Interviewer: A lone tyrosine stands on a helical surface crowded with charged side chains. It belongs to tubulin-specific chaperone A from Saccharomycetales, the target here, and the binder is an antibody Fv with a heavy-chain and a light-chain. Numbers simply run in order along each chain.
Target: MPPSTLEIKVNAIKRLTKERGIYAQEVKDQQAQVQALKDQDADVYEIKKQEEVLEEGQRMIPELEDKIATHRQALKEYLETYSGDEDVTEAKELVA
Starting design: VH: QVQLQQSGADLVRPGASVKLSCTASGFTISSETLHWVKQRPEQGLEWIGRIPALFGRAKYAPKFQDKATLTADTSSNTAYLQLSSLTSEDTAVYYCGREDDTISWGQGTTLTVSS VL: DIVMTQSQKLMSTSVGDRVSITCKASQIVDDWLAWYQQKPGQSPKPLIYLASTRHTGVPDRFTGSGSGTDFTLTINNVQSDDLADYFCLQDYGLPLTFGAGTKLELK

Structure prediction before any mutation:
Amino acid sequence: MPPSTLEIKVNAIKRLTKERGIYAQEVKDQQAQVQALKDQDADVYEIKKQEEVLEEGQRMIPELEDKIATHRQALKEYLETYSGDEDVTEAKELVA
Amino acid sequence: QVQLQQSGADLVRPGASVKLSCTASGFTISSETLHWVKQRPEQGLEWIGRIPALFGRAKYAPKFQDKATLTADTSSNTAYLQLSSLTSEDTAVYYCGREDDTISWGQGTTLTVSS
Amino acid sequence: DIVMTQSQKLMSTSVGDRVSITCKASQIVDDWLAWYQQKPGQSPKPLIYLASTRHTGVPDRFTGSGSGTDFTLTINNVQSDDLADYFCLQDYGLPLTFGAGTKLELK
């Protein structure tokens, strides 16, 4: 059986949420690395390079959150007219 | 077309090091996490580790922590697996993979370690 | 480490049959379970992710089911092109771990 529209929408949110969690942790670790380099008086070029990585990573987070919000809204709208017999418990939790 | 192109087969001596490459086309690795796995006929697939290419901090399976080094070069759109202190146990096919819905693999690189 | 067990190493079948390949995790992985197909000389190809969602281009005779620890890949109306090794993968926790594989062959 092909995946249902409900399954596709739920799975997209779950994957994006896992991805956001991974990159949120990487941003946190990058912040600590930049601070450690500053505390060690590391090479200025190296500190600048790692700050640029941090800034790019920080921009990725709102982009992922925007994608999640878009998918959550689409799922919420889909559920408003849903009349099938699939279990919607997880879907309702994702949009709560 | 989205593709991971891996470096060609290699024959190396025990005790040496080797650096395998994995170049992306059709997408930019800077927003991606790349995985590496080892496959031997009798031991199946073993996950070596992953690297978020932007940040460059790899995570490894414990058994590979002293064997493997993962790096990524976003300017060349290439991920690397370096294997050190090679032994016959390192003879395998190595795959790099892109994390998307699940992991999609390159064509593999055969490494043979022979005295 | 989360151990993924595929209890059947080899399964013999006939074209047109229905085959079920199982995978059991040593601890709960929710639905973070994928299935791969591998033919000789080829890289593993994704079939199923999130336990039950088909990867793009996978025929609907392949279905994934289960959650938590017990997972099943079912192949309906087996074709000769389906003869391959089948692996499960969990990506719930690090390290990622694979099942040892199930080879499907013609009777």
How firmly can we speak about what happens there?

Designer: With caution. The structures and outcomes we discuss all come from a computer model; they are plausible, but no experiment has checked them.

Interviewer: Then trial 1, in CDR-H1: heavy-chain Ser31Arg with heavy-chain Glu32Val. What happens?

Designer: The pair is predicted to improve binding, so both changes are carried forward. Originally Ser31 makes a backbone hydrogen bond to the target's Tyr23, while Glu32 hardly reaches that residue. Afterwards Arg31 packs against the target's Met60 and forms a salt bridge with its Glu63, and Val32 takes over the backbone hydrogen bond to Tyr23. A positive side chain facing an acidic one probably helps, though the trial can't separate the two changes.

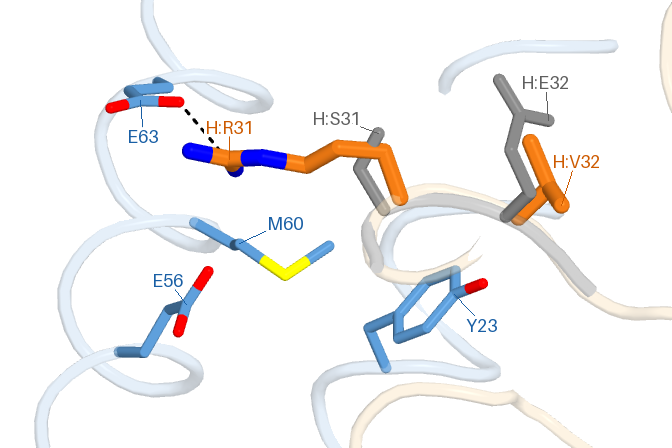
Heavy-chain Ser31Arg and Glu32Val near target Tyr23, Glu56, Met60 and Glu63, with old side chains gray, new ones orange and target residues blue. The close-ups each come from a single predicted structure, whose polar contacts are dashed; the text goes by what most predictions agree on, which may be fewer bonds.

Interviewer: Trial 2 pairs heavy-chain Phe55Gly in CDR-H2 with light-chain Leu50Trp in CDR-L2.

Designer: The predicted effect is strongly negative, and neither change is kept. Phe55 lies across the target's Tyr23, Glu26, Val27, Gln30, Val53 and Gly57; light-chain Leu50 packs on its Asn11. With both replaced, the model can't place the binder with confidence, so there are no new contacts to read. Glycine has no side chain to fill phenylalanine's space, a likely part of the loss, but tryptophan's share is unknown.

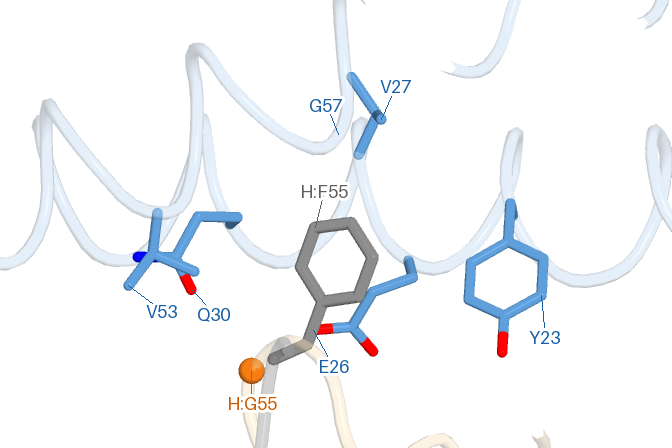
Heavy-chain Phe55Gly beside target Tyr23, Glu26, Val27, Gln30, Val53 and Gly57.

Interviewer: Trial 3 makes two reductions in the heavy-chain: Arg31Lys and Leu54Ala.

Designer: This version is a far poorer predicted binder, and the best design so far stands. Arg31 had its Met60 packing and Glu63 salt bridge, and Leu54, in CDR-H2, packs on the target's Val53 and Glu56. Again the model finds no placement it trusts. Lysine keeps the positive charge, so charge alone may not be enough at 31, but alanine's smaller surface at 54 could equally be to blame.

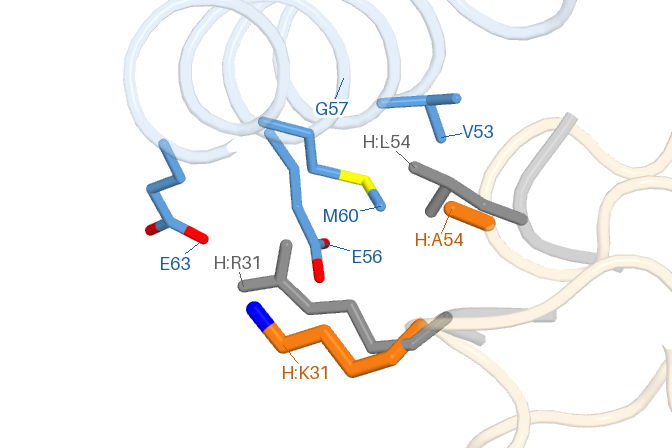
Heavy-chain Arg31Lys and Leu54Ala near target Val53, Glu56, Gly57, Met60 and Glu63.

Interviewer: Trial 4 puts two tyrosines in CDR-L2: light-chain Ser52Tyr and Arg54Tyr.

Designer: The predicted effect is neutral, so the changes are not adopted. Ser52 has only marginal contact with the target's Glu7, whereas Tyr52 packs on it. Arg54 bonds through its side chain to the backbone of the target's Met1; Tyr54 does the same and also packs on Met1, Pro2 and Pro3. Those extra contacts bring no predicted gain. Elsewhere, heavy-chain Asp101 trades its salt bridge with the target's Arg15 for a backbone hydrogen bond, which may offset them.

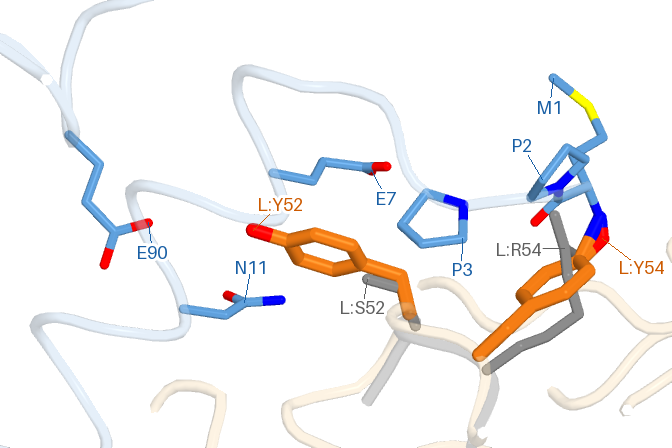
Light-chain Ser52Tyr and Arg54Tyr near target Met1, Pro2, Pro3, Glu7, Asn11 and Glu90.

Interviewer: In trial 5, heavy-chain Ile29Leu joins heavy-chain Leu54Val.

Designer: Together they are computed to be unfavorable, and the best design so far stays. Residue 29 has no steady target contact in either form. Val54 leaves the target's Val53 and packs instead on Tyr23, Glu56, Gly57 and Met60. Meanwhile Arg31 loses Met60, Phe55 loses Val53, and Arg57 loses a hydrogen bond to the backbone of Glu26. Valine's shorter side chain may fit less well, with neighbors paying for it.

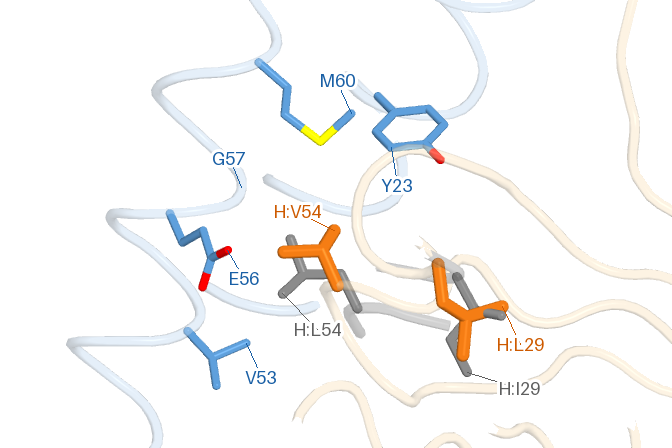
Heavy-chain Leu54Val and Ile29Leu near target Tyr23, Val53, Glu56, Gly57 and Met60.

Interviewer: Trial 6 returns to CDR-H1 with heavy-chain Arg31Ile and Val32Tyr.

Designer: It is predicted to impair binding severely, and neither is kept. Before, Arg31 has its salt bridge to the target's Glu63 and its packing on Met60, and Val32 its backbone hydrogen bond to Tyr23. After, no placement is reliable. Isoleucine cannot pair with an acid, a plausible cost, but the bulkier Tyr32 arrives at the same time.

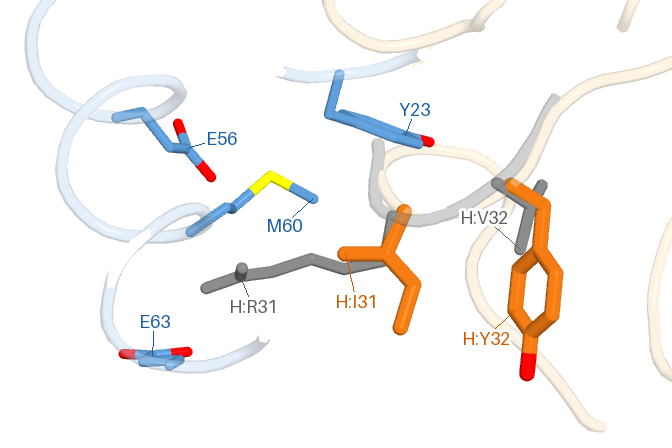
Heavy-chain Arg31Ile and Val32Tyr near target Tyr23, Glu56, Met60 and Glu63.

Interviewer: Trial 7 is all light-chain: Leu50Phe, and Asp91His in CDR-L3.

Designer: Binding is computed to be essentially unchanged, and the best design so far keeps its original residues. Phe50 packs on the target's Asn11 just as Leu50 does. Asp91 holds the target's Lys18 with a backbone hydrogen bond and a salt bridge; His91 keeps only the first. Since the backbone bond doesn't depend on the side chain, that may be why the swap is tolerated.

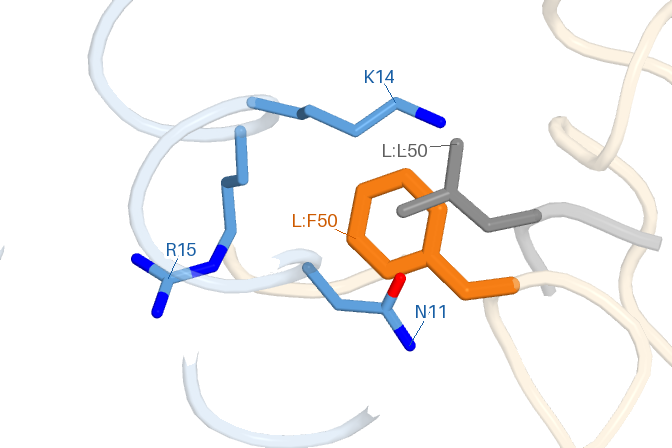
Light-chain Leu50Phe near target Asn11, Lys14 and Arg15.

Interviewer: Trial 8: heavy-chain Arg31Tyr plus heavy-chain Asp100Asn in CDR-H3.

Designer: The result is a poorer predicted binder, so both changes are dropped. Tyr31 still packs on the target's Met60 and gains packing and a hydrogen bond at Glu56, but the salt bridge to Glu63 goes. Asp100 has a salt bridge with the target's Arg15, while Asn100 scarcely meets it. Each swap removes a charge that had an opposite partner, which likely matters more than the new contacts.

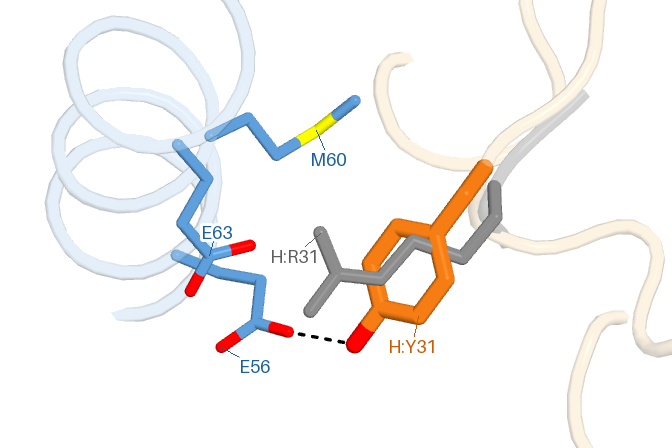
Heavy-chain Arg31Tyr near target Glu56, Met60 and Glu63.

Interviewer: And trial 9, with light-chain Leu50Lys and Asp91Leu?

Designer: That combination is expected to be a weaker binder and is set aside. Lys50 packs on the target's Asn11 and Lys14, which puts two positive charges close together. Leu91 keeps the backbone hydrogen bond to the target's Lys18 but not the salt bridge. Trial 7 lost that same salt bridge without a predicted penalty, so the repulsion at 50 is a reasonable suspect, though Leu91 isn't cleared.

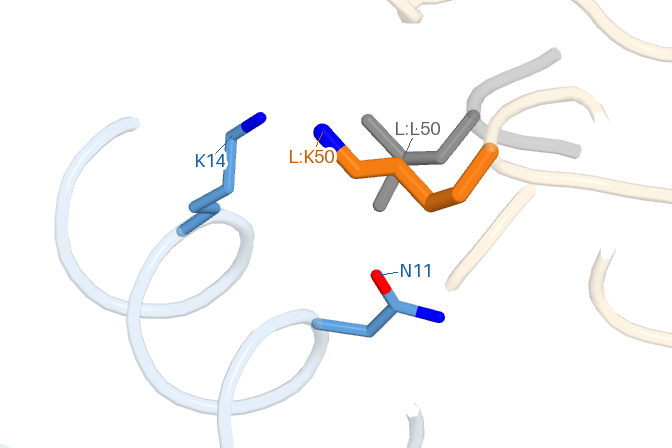
Light-chain Leu50Lys near target Asn11 and Lys14.

Interviewer: Trial 10 combines heavy-chain Arg57Lys in CDR-H2 with light-chain Thr53Trp in CDR-L2.

Designer: The predicted effect is negative, and heavily so; nothing carries over. Arg57 is a busy residue: a salt bridge and a backbone-directed hydrogen bond to the target's Glu26, hydrogen bonds to Gln30 and Gln33, and packing on Asp29 and Gln30. Thr53 hydrogen-bonds to the target's Asn11. The model loses its confident placement with both replaced. Lysine has fewer hydrogen-bonding groups than arginine, but the large tryptophan may share the blame.

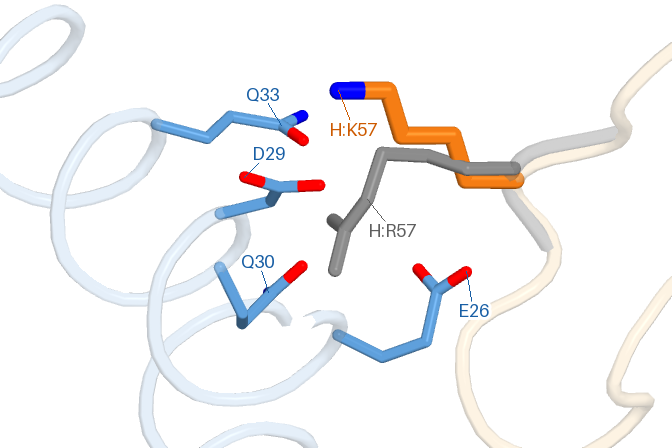
Heavy-chain Arg57Lys near target Glu26, Asp29, Gln30 and Gln33.

Interviewer: Trial 11 has three changes: heavy-chain Thr33Leu and Phe55Leu, and light-chain Ser52Thr.

Designer: The trio is computed to be unfavorable, leaving the best design so far in place. Thr33, in CDR-H1, makes side-chain and backbone hydrogen bonds to the target's Tyr23; Leu33 packs on Ile22 and Tyr23 instead. Leu55 keeps Tyr23 and Glu26 but loses Val27, Gln30, Val53 and Gly57. Arg57 also loses its links to Glu26. Light-chain residue 52 matters little to the contacts either way. Leucine's smaller reach at 55 is the likeliest weakness.

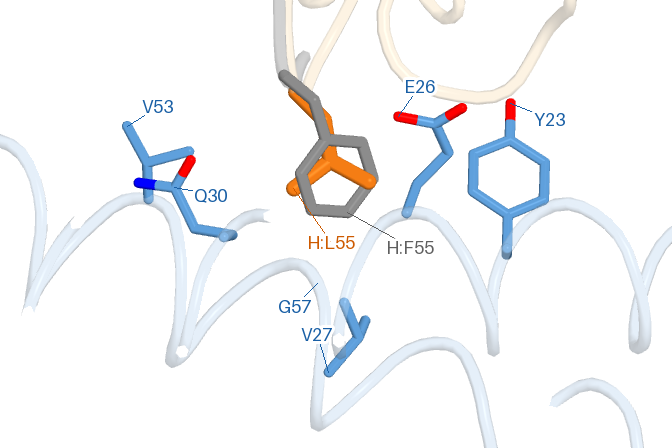
Heavy-chain Phe55Leu near target Tyr23, Glu26, Val27, Gln30, Val53 and Gly57.

Interviewer: Trial 12 stays in the heavy-chain: Thr33Tyr, Asp101Leu and Thr102Asp.

Designer: It is a much poorer predicted binder, and the binder shifts on the target. Tyr33 gives up Tyr23 for packing on the target's Ile22 and Glu26, plus a hydrogen bond to Glu26. Leu101 packs on Asn11, Lys14 and Arg15, but Asp101's salt bridge with Arg15 is gone. Residue 102 has no steady contact before or after. An uncharged side chain among basic ones is a probable cost, yet the shift prevents a clean assignment. None is kept.

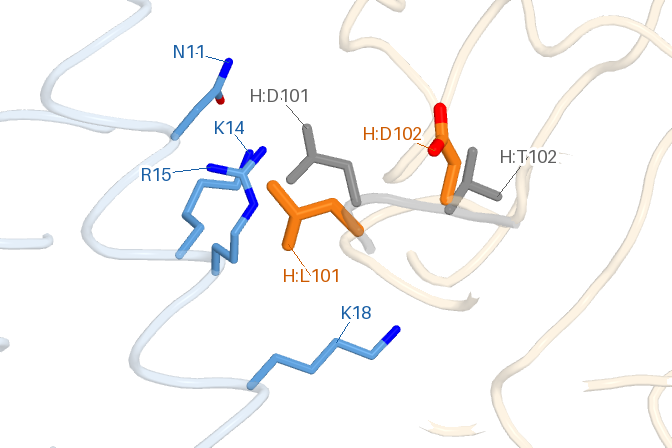
Heavy-chain Asp101Leu and Thr102Asp near target Asn11, Lys14, Arg15 and Lys18, with the old binder laid onto the new pose.

Interviewer: Trial 13 tries heavy-chain Ser30Lys alongside heavy-chain Thr33Leu.

Designer: This pair is expected to be a stronger binder, and it joins the best design so far. Ser30 only grazes the target's Glu56 and Met60; Lys30 packs on Glu56 and forms a salt bridge with it. Leu33 again exchanges its Tyr23 hydrogen bonds for packing on Ile22 and Tyr23, while Arg31 now supplies a backbone hydrogen bond to Tyr23. Asp101 loses its Arg15 contacts, evidently an affordable loss here. The new opposite-charge pair at Glu56 is a likely contributor.

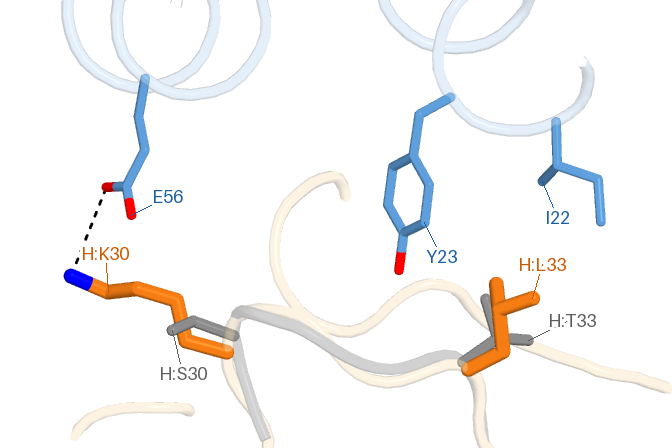
Heavy-chain Ser30Lys and Thr33Leu near target Ile22, Tyr23 and Glu56.

Interviewer: On that new background, trial 14 makes light-chain Arg54Lys and His55Gln.

Designer: There is no real predicted difference, so neither is adopted. Lys54 keeps the side-chain hydrogen bond to the backbone of the target's Met1 and moves its packing from Met1 to Pro3. Residue 55 has no steady contact in either form. Arginine and lysine share a positive charge and similar length, which fits the neutral result.

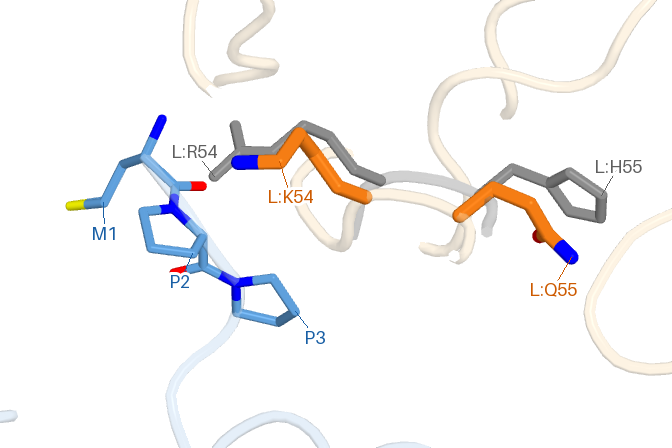
Light-chain Arg54Lys and His55Gln near target Met1, Pro2 and Pro3.

Interviewer: Trial 15: heavy-chain Leu54Pro and light-chain Ser52His.

Designer: It is predicted to impair binding badly, and both are rejected. Pro54 drops the target's Val53 and Glu56 and packs on Met60. Lys30 loses its Glu56 salt bridge, and Arg31 its backbone bond to Tyr23. His52 has no steady contact. Proline is rigid and may disturb the neighboring loops, though histidine was changed in alongside it.

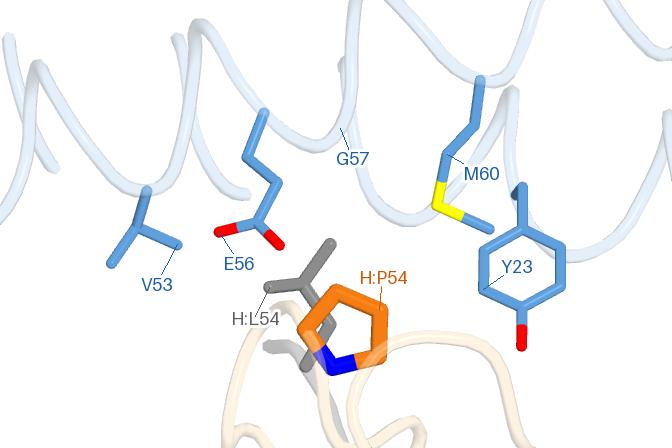
Heavy-chain Leu54Pro near target Tyr23, Val53, Glu56, Gly57 and Met60.

Interviewer: Trial 16 brings in heavy-chain Pro52Val, Glu99Leu and Asp101Leu.

Designer: The set is a poorer predicted binder, and the best design so far remains. Val52 keeps Pro52's packing on the target's Glu26 and adds Tyr23. In CDR-H3, Glu99 gives up a salt bridge with Arg15, which Leu99 hardly meets, and Leu101 swaps a backbone hydrogen bond to Arg15 for packing on Arg15 and Leu16. Removing two acids beside a basic residue is the likelier problem.

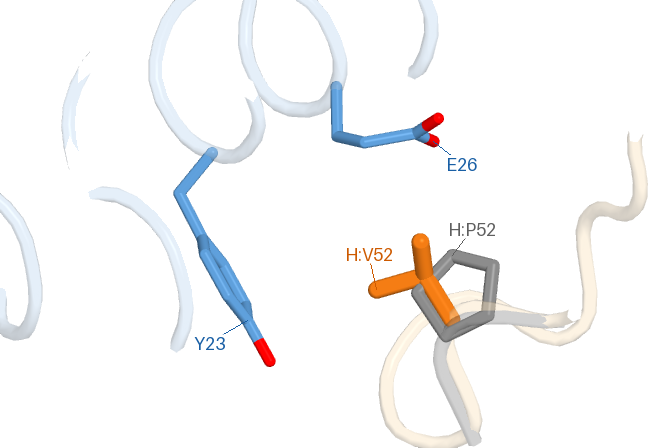
Heavy-chain Pro52Val near target Tyr23 and Glu26.

Interviewer: Trial 17 spans both chains: heavy-chain Val32Ser, light-chain His55Gln and light-chain Tyr92Asp.

Designer: The trio is predicted to improve binding and is carried forward. The contacts don't really explain it. Ser32 brushes the target's Tyr23 as lightly as Val32 does, Gln55 has no steady contact, and Asp92 comes only marginally near Lys18. No single change can be credited.

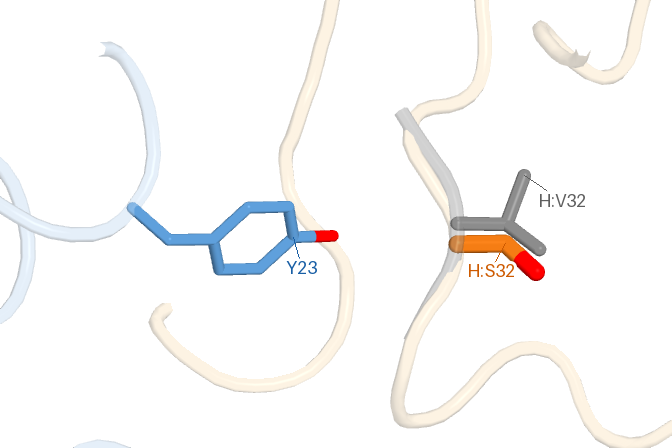
Heavy-chain Val32Ser near target Tyr23.

Interviewer: So which design finishes on top?

Designer: The one from trial 17, computed to be far better than the start. It carries heavy-chain Ser30Lys, Ser31Arg, Glu32Ser and Thr33Leu, with light-chain His55Gln and Tyr92Asp.
Final design: VH: QVQLQQSGADLVRPGASVKLSCTASGFTIKRSLLHWVKQRPEQGLEWIGRIPALFGRAKYAPKFQDKATLTADTSSNTAYLQLSSLTSEDTAVYYCGREDDTISWGQGTTLTVSS VL: DIVMTQSQKLMSTSVGDRVSITCKASQIVDDWLAWYQQKPGQSPKPLIYLASTRQTGVPDRFTGSGSGTDFTLTINNVQSDDLADYFCLQDDGLPLTFGAGTKLELK

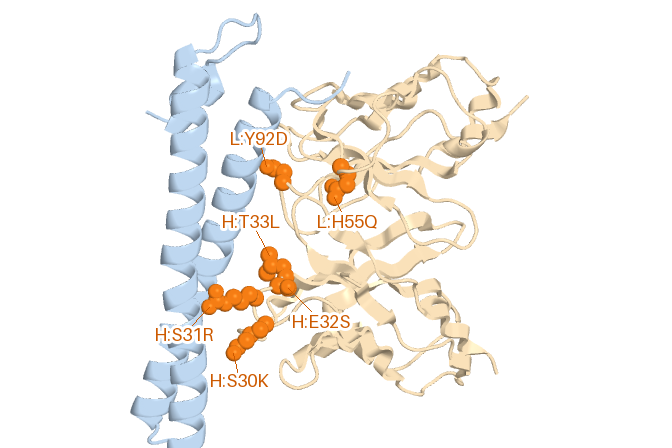
The whole final complex, with the target pale blue, the binder pale orange and the side chains that differ from the start shown as orange spheres.

Interviewer: What does this target want from a binder?

Designer: The predictions favor a greasy center ringed by matched charges. In the heavy-chain, they favor a large aromatic at 55, over Tyr23 and Val53, and leucine at 54; every smaller or reshaped substitute there fared worse, though always in company. Leucine at 33 suits Ile22 and Tyr23 when Phe55 stays. Arginine is favored at 31, facing Glu63, and at 57, facing Glu26, where lysine came out far worse in mixed trials. Lysine at 30 suits Glu56. Acids at 99 to 101 suit Arg15, although the contacts of 101 can vary.

In the light-chain, position 50 favors an uncharged, greasy side chain near Asn11 and Lys14, with leucine and phenylalanine about equal. Asp91 suits Lys18, but histidine seems tolerable. Position 54 accepts arginine, lysine or tyrosine. What the predictions advise against is shrinking Phe55 or Leu54, placing a positive charge beside Lys14, or stripping acids from around Arg15. Because changes were nearly always tested together, these remain leanings rather than rules.